Side-chain edits in a minibinder against BolA

The starting design is an 81-residue minibinder that lays its second and third helices, and the loop between them, against the bacterial cell division protein BolA.

Target sequence: MNPAADNPRMARIQAMLTQALAPTRLELVDDSHRHAGHAGARQGGHFTLRIAAPGFAGKRPLECHRMIYAALGELMQTDIHALSIDLLPDAAVDLE

Starting design: MPPVLLRSEEEARAMARRVWRALLRYVRARGYRPLSPRKQEWIAHMIFEVAREYERANQAVTREDFEAIVEYFGSVWKAWE

Predicted complex (target, then binder):
């Protein structure tokens, strides 16, 4: 049973990030309830993304964020009203 | 500018405000259309998130970082105008 079917927007975001970045850690949380009083919140969502990916190694923080934004593409304009990003330490490939 | 090490969320927010002001100058110099207040808030939020990551990573914001952040969000502004 796939819980992602309960939130198609989250599933889409996760798929785009996975396809583009091949993350080793990926946590996505829908924080829209914290912004329920805003008109935009009903149309799109507020998300917290915690992510680690091999391509982030040795990169400046801006570069990592650009890679995330590029992976999300048009979703940044249509489905995501706010995105909090937490770059996780790159876990060792052998389970940290 | 000398590299700036951000030691707190408050310092990250101050850096984000510096970037925002430079972004406005960048946009005006290029004649880009103004964005709605909501889109501007979105960009300002993302600038803050970038600054927070420099703080969390314990990496100083260099002149090159600062200019790259301004240039990148200038391109986002252009795409959204």
């Amino acid at each position: 049973m796939n819980p992602a079917a309960d939130n198609p927007r989250m599933a889409r975001i996760q798929a785009m990030l996975t396809q583009a970045l091949a993350p080793t850690r990926l946590e996505l949380v829908d924080d829209s309830h914290r912004h329920a009083g805003h008109a935009g919140a009903r149309q799109g969502g507020h998300f917290t993304l915690r992510i680690a990916a091999p391509g982030f190694a040795g990169k400046r923080p801006l570069e990592c964020h650009r890679m995330i934004y590029a992976a999300l593409g048009e979703l940044m304009q249509t489905d995501i009203h706010a995105l909090s990003i937490d770059l996780l330490p790159d876990a060792a490939v052998d389970l940290e | 500018m000398p590299p700036v090490l951000l030691r707190s969320e408050e310092e990250a927010r101050a850096m984000a405000r510096r970037v925002w002001r430079a972004l406005l100058r960048y946009v005006r110099a290029r004649g880009y259309r103004p964005l709605s207040p909501r889109k501007q808030e979105w960009i300002a939020h993302m600038i803050f998130e970038v600054a927070r990551e420099y703080e969390r990573a314990n990496q100083a914001v260099t002149r090159e970082d600062f200019e790259a952040i301004v240039e990148y969000f200038g391109s986002v502004w252009k795409a959204w105008e």

Binder helix 2 runs along the target strand from Ala82 to Leu87 and reaches a helical surface bearing Pro61, Leu62, His65 and Tyr69. Helix 3 shares that surface, and the binder's loop meets target Arg60. All structures and outcomes here come from computation, with none measured by experiment. Each mutant is compared with the parent, the best design so far.

The first mutant, H45D with E53K, is a far poorer predicted binder. In the parent's helix 2, His45 hydrogen-bonds to the backbone of target Leu83, and Glu53 lies against target Pro61, His65 and Leu87. The mutant cannot be placed reliably on BolA, so neither edit can be singled out.

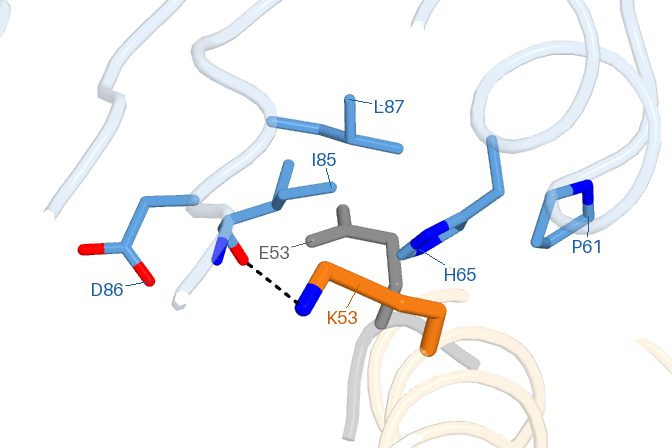
E53K near target Pro61, His65 and Asp86, with the old side chain gray, the new one orange and target residues blue. Throughout, dashed lines are the polar contacts of just the one model drawn; the text goes by what most predictions agree on, which may be fewer bonds.

Combining M46R and A60T is predicted to destabilize the complex severely. Met46 in helix 2 originally rests on target Tyr69, and the backbone of loop residue Ala60 bonds to target Arg60. Burying a charge in place of methionine may be costly, but no dependable structure shows this.

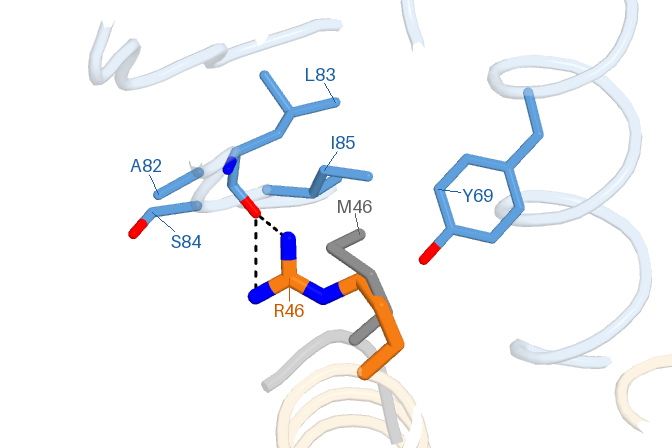
M46R beside target Tyr69, Leu83 and Ile85.

With V50I and E53L in helix 2, predicted binding is about the same. Leu53 removes a negative charge near target Asp86 and adds contact with Ile85, while Ile50 loses touch with target Leu62. Binder His45 and Glu49 also lose their hydrogen bonds to the target strand, so gains and losses may cancel.

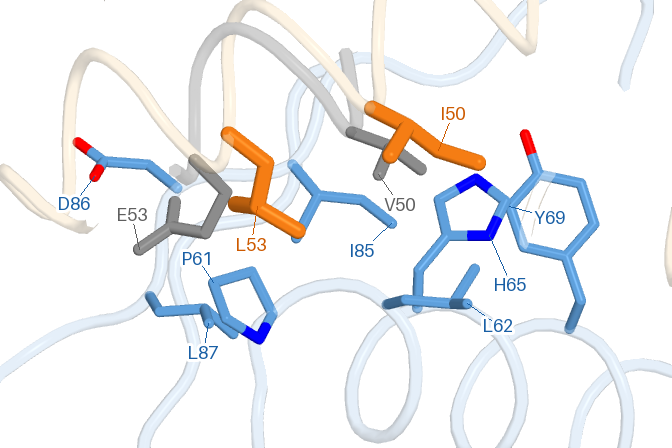
V50I and E53L among target Leu62, His65, Ile85 and Leu87.

Y54L plus Y72I is expected to hurt badly. In the parent, Tyr54 of helix 2 covers target Pro61, and Tyr72 of helix 3 lies against target Arg66 and Tyr69. Smaller aliphatic side chains may not replace these broad rings, although the mutant's placement is too uncertain to tell.

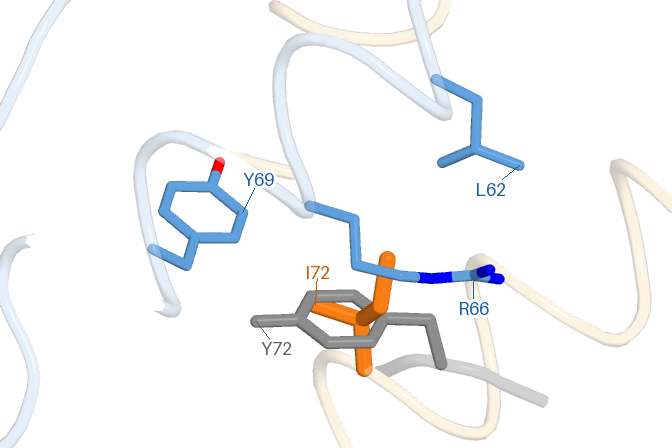
Y72I facing target Leu62, Arg66 and Tyr69.

A68R, in helix 3, leaves the score essentially unchanged. Alanine only grazes target Leu62, whereas arginine reaches target Glu63 to form a salt bridge. The ion pair brings no net benefit, and the starting design remains the parent.

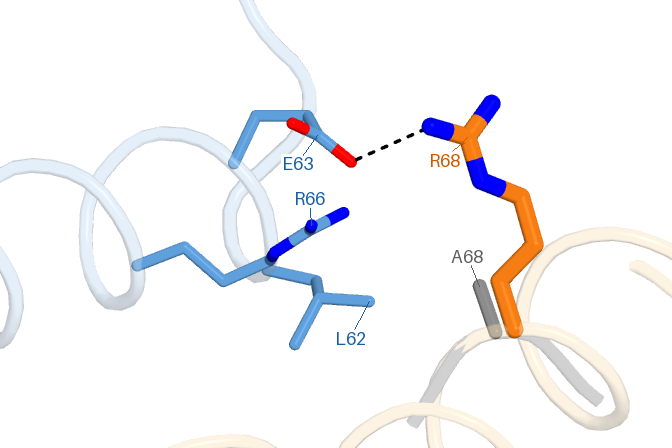
A68R near target Leu62, Glu63 and Arg66.

E53S alone is predicted to stabilize the complex greatly, and this mutant becomes the parent. Serine gives up glutamate's contacts with target Pro61 and Leu87, but stays against His65 and hydrogen-bonds to it. It also removes the like charge beside target Asp86. Leucine removed that charge too, without benefit alongside V50I, so serine's small size or polarity probably matters.

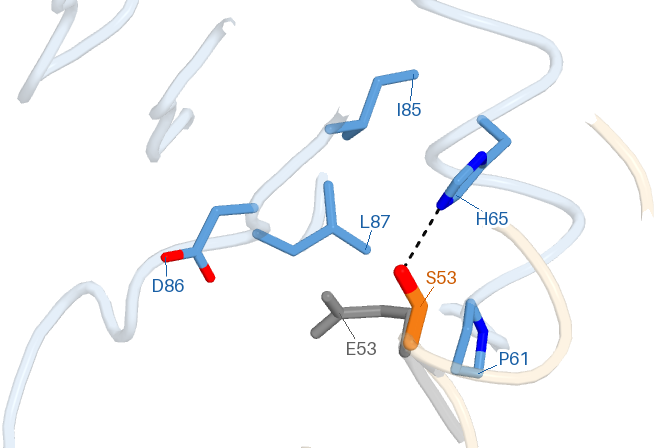
E53S beside target His65, Asp86 and Leu87.

Y72W makes little difference to predicted binding and is not kept. Tryptophan lies against target Arg66 and Tyr69 just as tyrosine does, suggesting that either aromatic ring serves here.

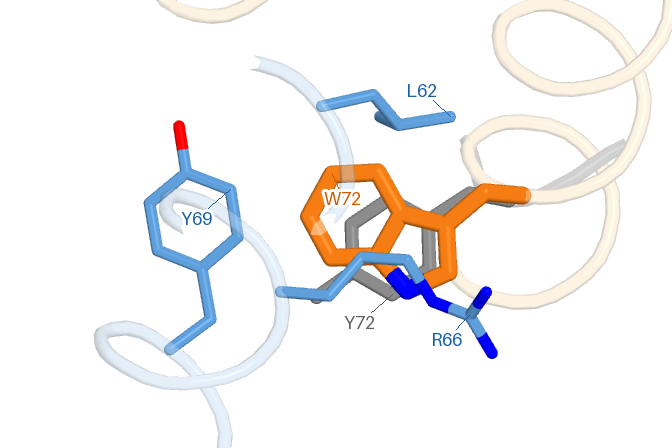
Y72W facing target Arg66 and Tyr69.

Q59N with A68M also scores level with the parent. In the loop, the shorter asparagine loses glutamine's hydrogen bond to target Arg60 and most of its contact with Pro61. Methionine in helix 3 gains nonpolar contact with target Leu62, possibly compensating.

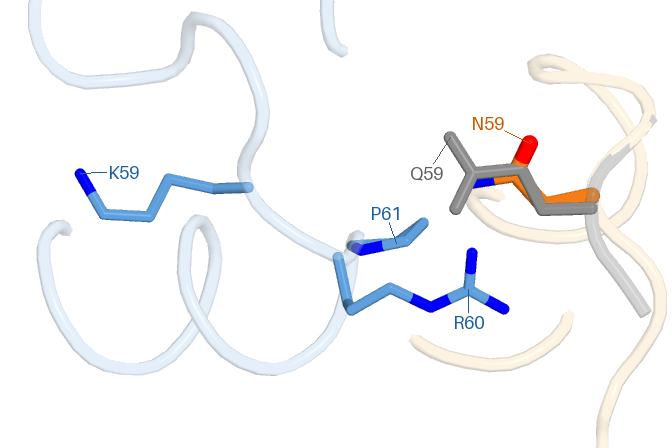
Q59N near target Lys59, Arg60 and Pro61.

After S53H, predicted binding is far weaker. Histidine still hydrogen-bonds to target His65 and restores contact with Pro61 and Leu87, so a shortage of contacts is not the explanation. With glutamate, leucine and histidine all appearing in designs inferior to the serine one, the likely lesson is that this site prefers a small residue. Ser53 stays.

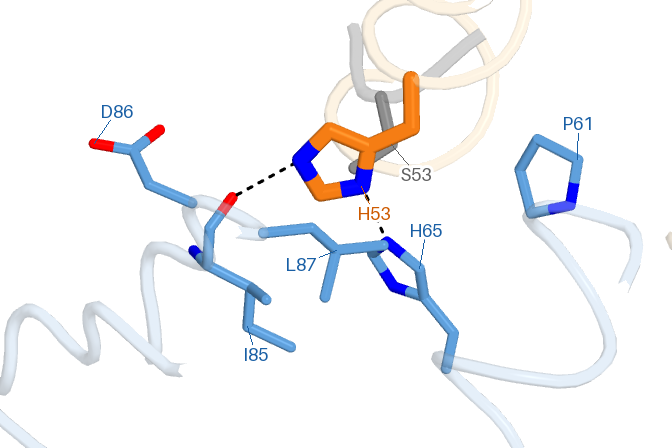
S53H among target Pro61, His65 and Leu87.

The mutant carrying E49R and Y54R is far inferior by the score. The parent's Glu49 sits against target Ser84 and bonds to the backbone of Ile85, while its Tyr54 covers target Pro61. Arginine cannot accept a hydrogen bond as glutamate does and may suit the nonpolar patch poorly, but without a trustworthy model both ideas remain conjecture.

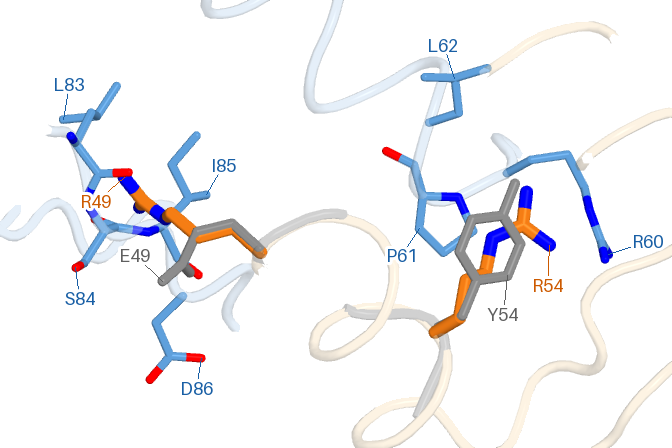
E49R and Y54R laid onto the parent's pose, near target Pro61, Leu62, Ser84 and Ile85.

Q59E together with I69A is expected to help, and both edits are carried forward. In the loop, Glu59 turns a hydrogen bond with target Arg60 into a salt bridge. In helix 3, Ala69 still touches target Leu62 with less bulk. Farther away, binder Trp42 gains contacts, including a hydrogen bond to the backbone of target Met76. This comparison alone cannot divide the credit.

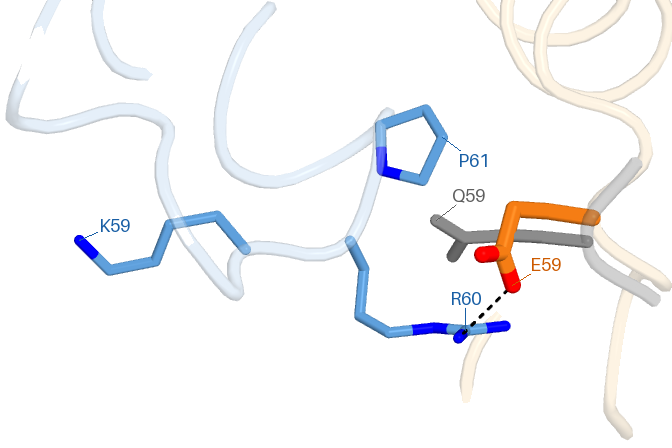
Q59E beside target Arg60 and Pro61.

Y54I and D65W give a poorer predicted binder. Ile54 keeps contact with target Pro61 but loses Leu62, which the parent's tyrosine now reaches. In helix 3, Trp65 meets that leucine at the cost of aspartate's salt bridge to target Arg60, and binder Ala69 no longer touches it. Any of these losses could contribute.

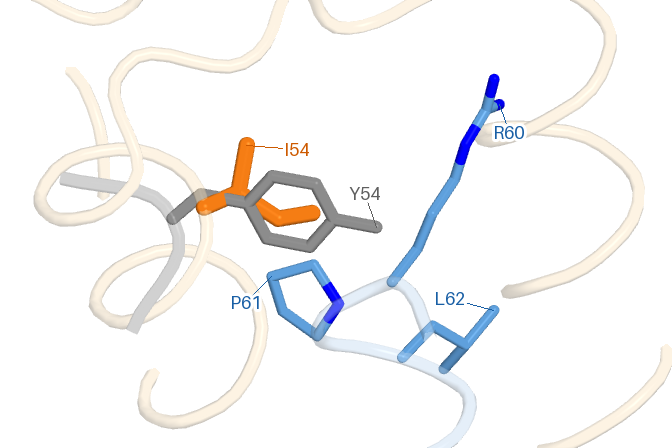
Y54I near target Arg60, Pro61 and Leu62.

The reversal E59Q is predicted to be neutral, so the parent keeps Glu59. Glutamine trades the salt bridge with target Arg60 for contact with Pro61. Because this mutant retains Ala69, it suggests that the earlier gain owes more to I69A than to the added charge.

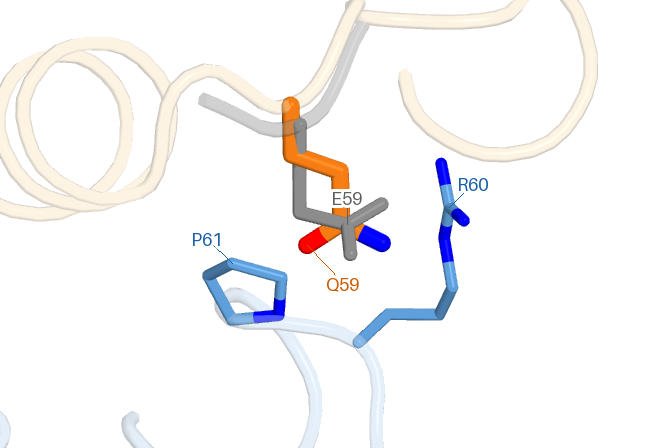
E59Q beside target Arg60 and Pro61.

With W42K and R56G in helix 2, predicted binding is stronger, and the pair joins the parent. Tryptophan spreads over target Met76 and Ile80 through Leu83. Lysine instead hydrogen-bonds to the backbones of target Met76, Gln77 and Ile80, where a helix gives way to a loop and free carbonyls plausibly welcome a positive charge. Gly56 loses arginine's bond to the backbone of target Ile85, but binder Arg52 takes it over and forms a salt bridge with target Asp86. Either edit, or both, may be responsible.

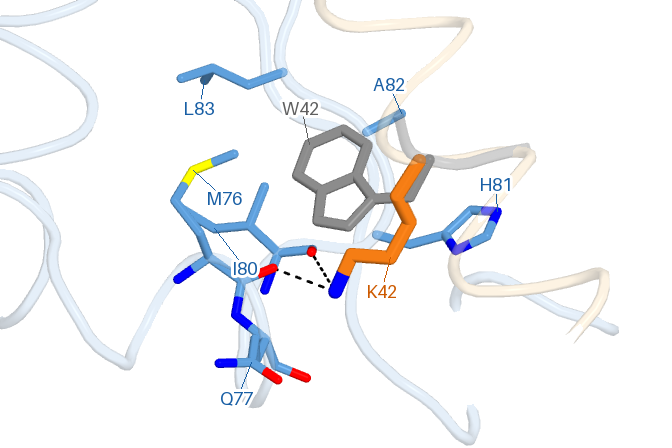
W42K among target Met76, Gln77, Ile80 and His81.

E41Q with H45F, also in helix 2, is expected neither to help nor to hurt. Binder position 41 hardly engages BolA with either side chain. Phe45 keeps contact with target Ala82 and exchanges histidine's hydrogen bond to the Leu83 backbone for packing against that residue. The parent is unchanged.

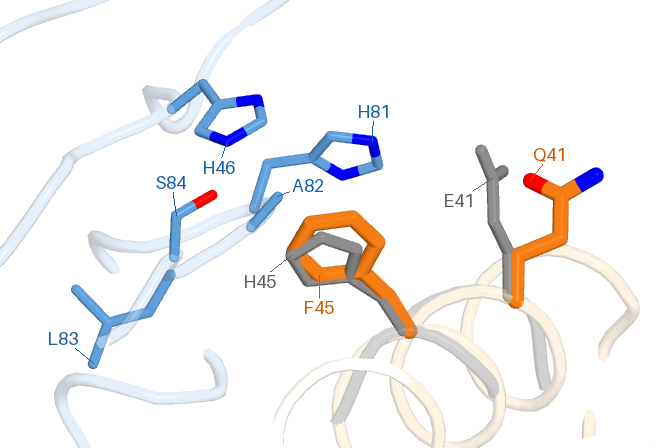
E41Q and H45F near target His81, Ala82 and Leu83.

R38K plus V50A yields a comparable predicted binder and is not retained. Lys38 loses arginine's hydrogen bonds to target Gln43 and His81, and Ala50 only brushes target Leu62 and His65, where valine makes full contact. The contacts do not explain why these losses in helix 2 cost so little.

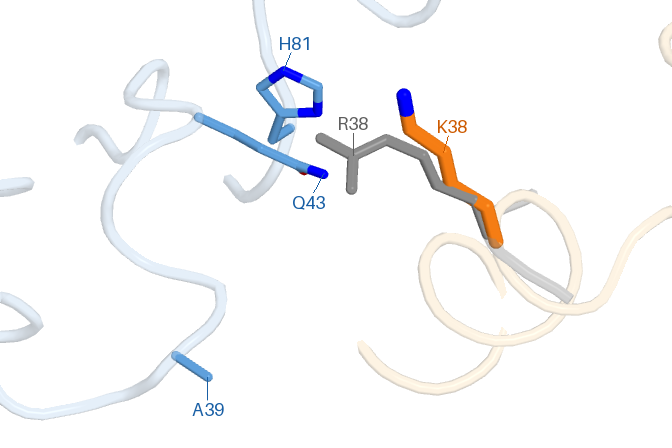
R38K near target Ala39, Gln43 and His81.

The best design overall carries W42K, E53S, R56G, Q59E and I69A. It is a far better predicted binder than the start, and its interface is modelled with confidence.

Final design: MPPVLLRSEEEARAMARRVWRALLRYVRARGYRPLSPRKQEKIAHMIFEVARSYEGANEAVTREDFEAAVEYFGSVWKAWE

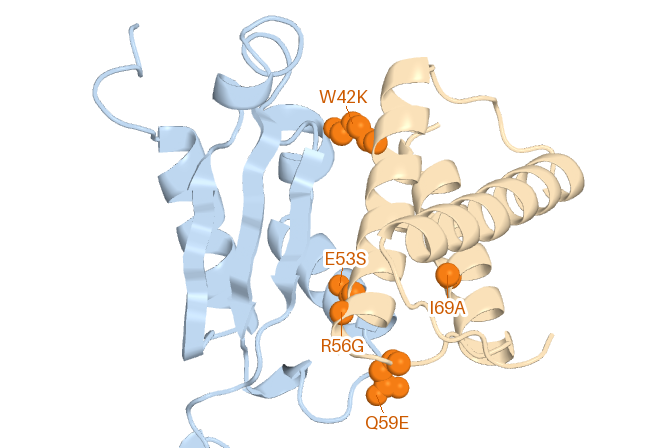
The whole final complex, with BolA pale blue, the binder pale orange and side chains that differ from the start as orange spheres.

Against BolA, the predictions most clearly favor a small polar residue at binder position 53, with serine facing target His65 and glutamate or histidine best avoided. They favor Lys42 paired with Gly56, which places lysine at the target backbone around Met76 and leaves binder Arg52 to engage target Ile85 and Asp86. Alanine appears preferable to isoleucine at binder position 69, opposite target Leu62.

The best design also keeps Met46 against target Tyr69, Glu49 along the target strand, aromatic rings at binder positions 54 and 72, and Asp65 beside target Arg60. The predictions disfavor arginine at 46, 49 or 54, aliphatic replacements for the rings, and tryptophan at 65, although that evidence comes from paired edits. Binder position 59 accepts glutamine or glutamate, and position 45 tolerates phenylalanine. An extra salt bridge or a larger contact area does not by itself strengthen predicted binding.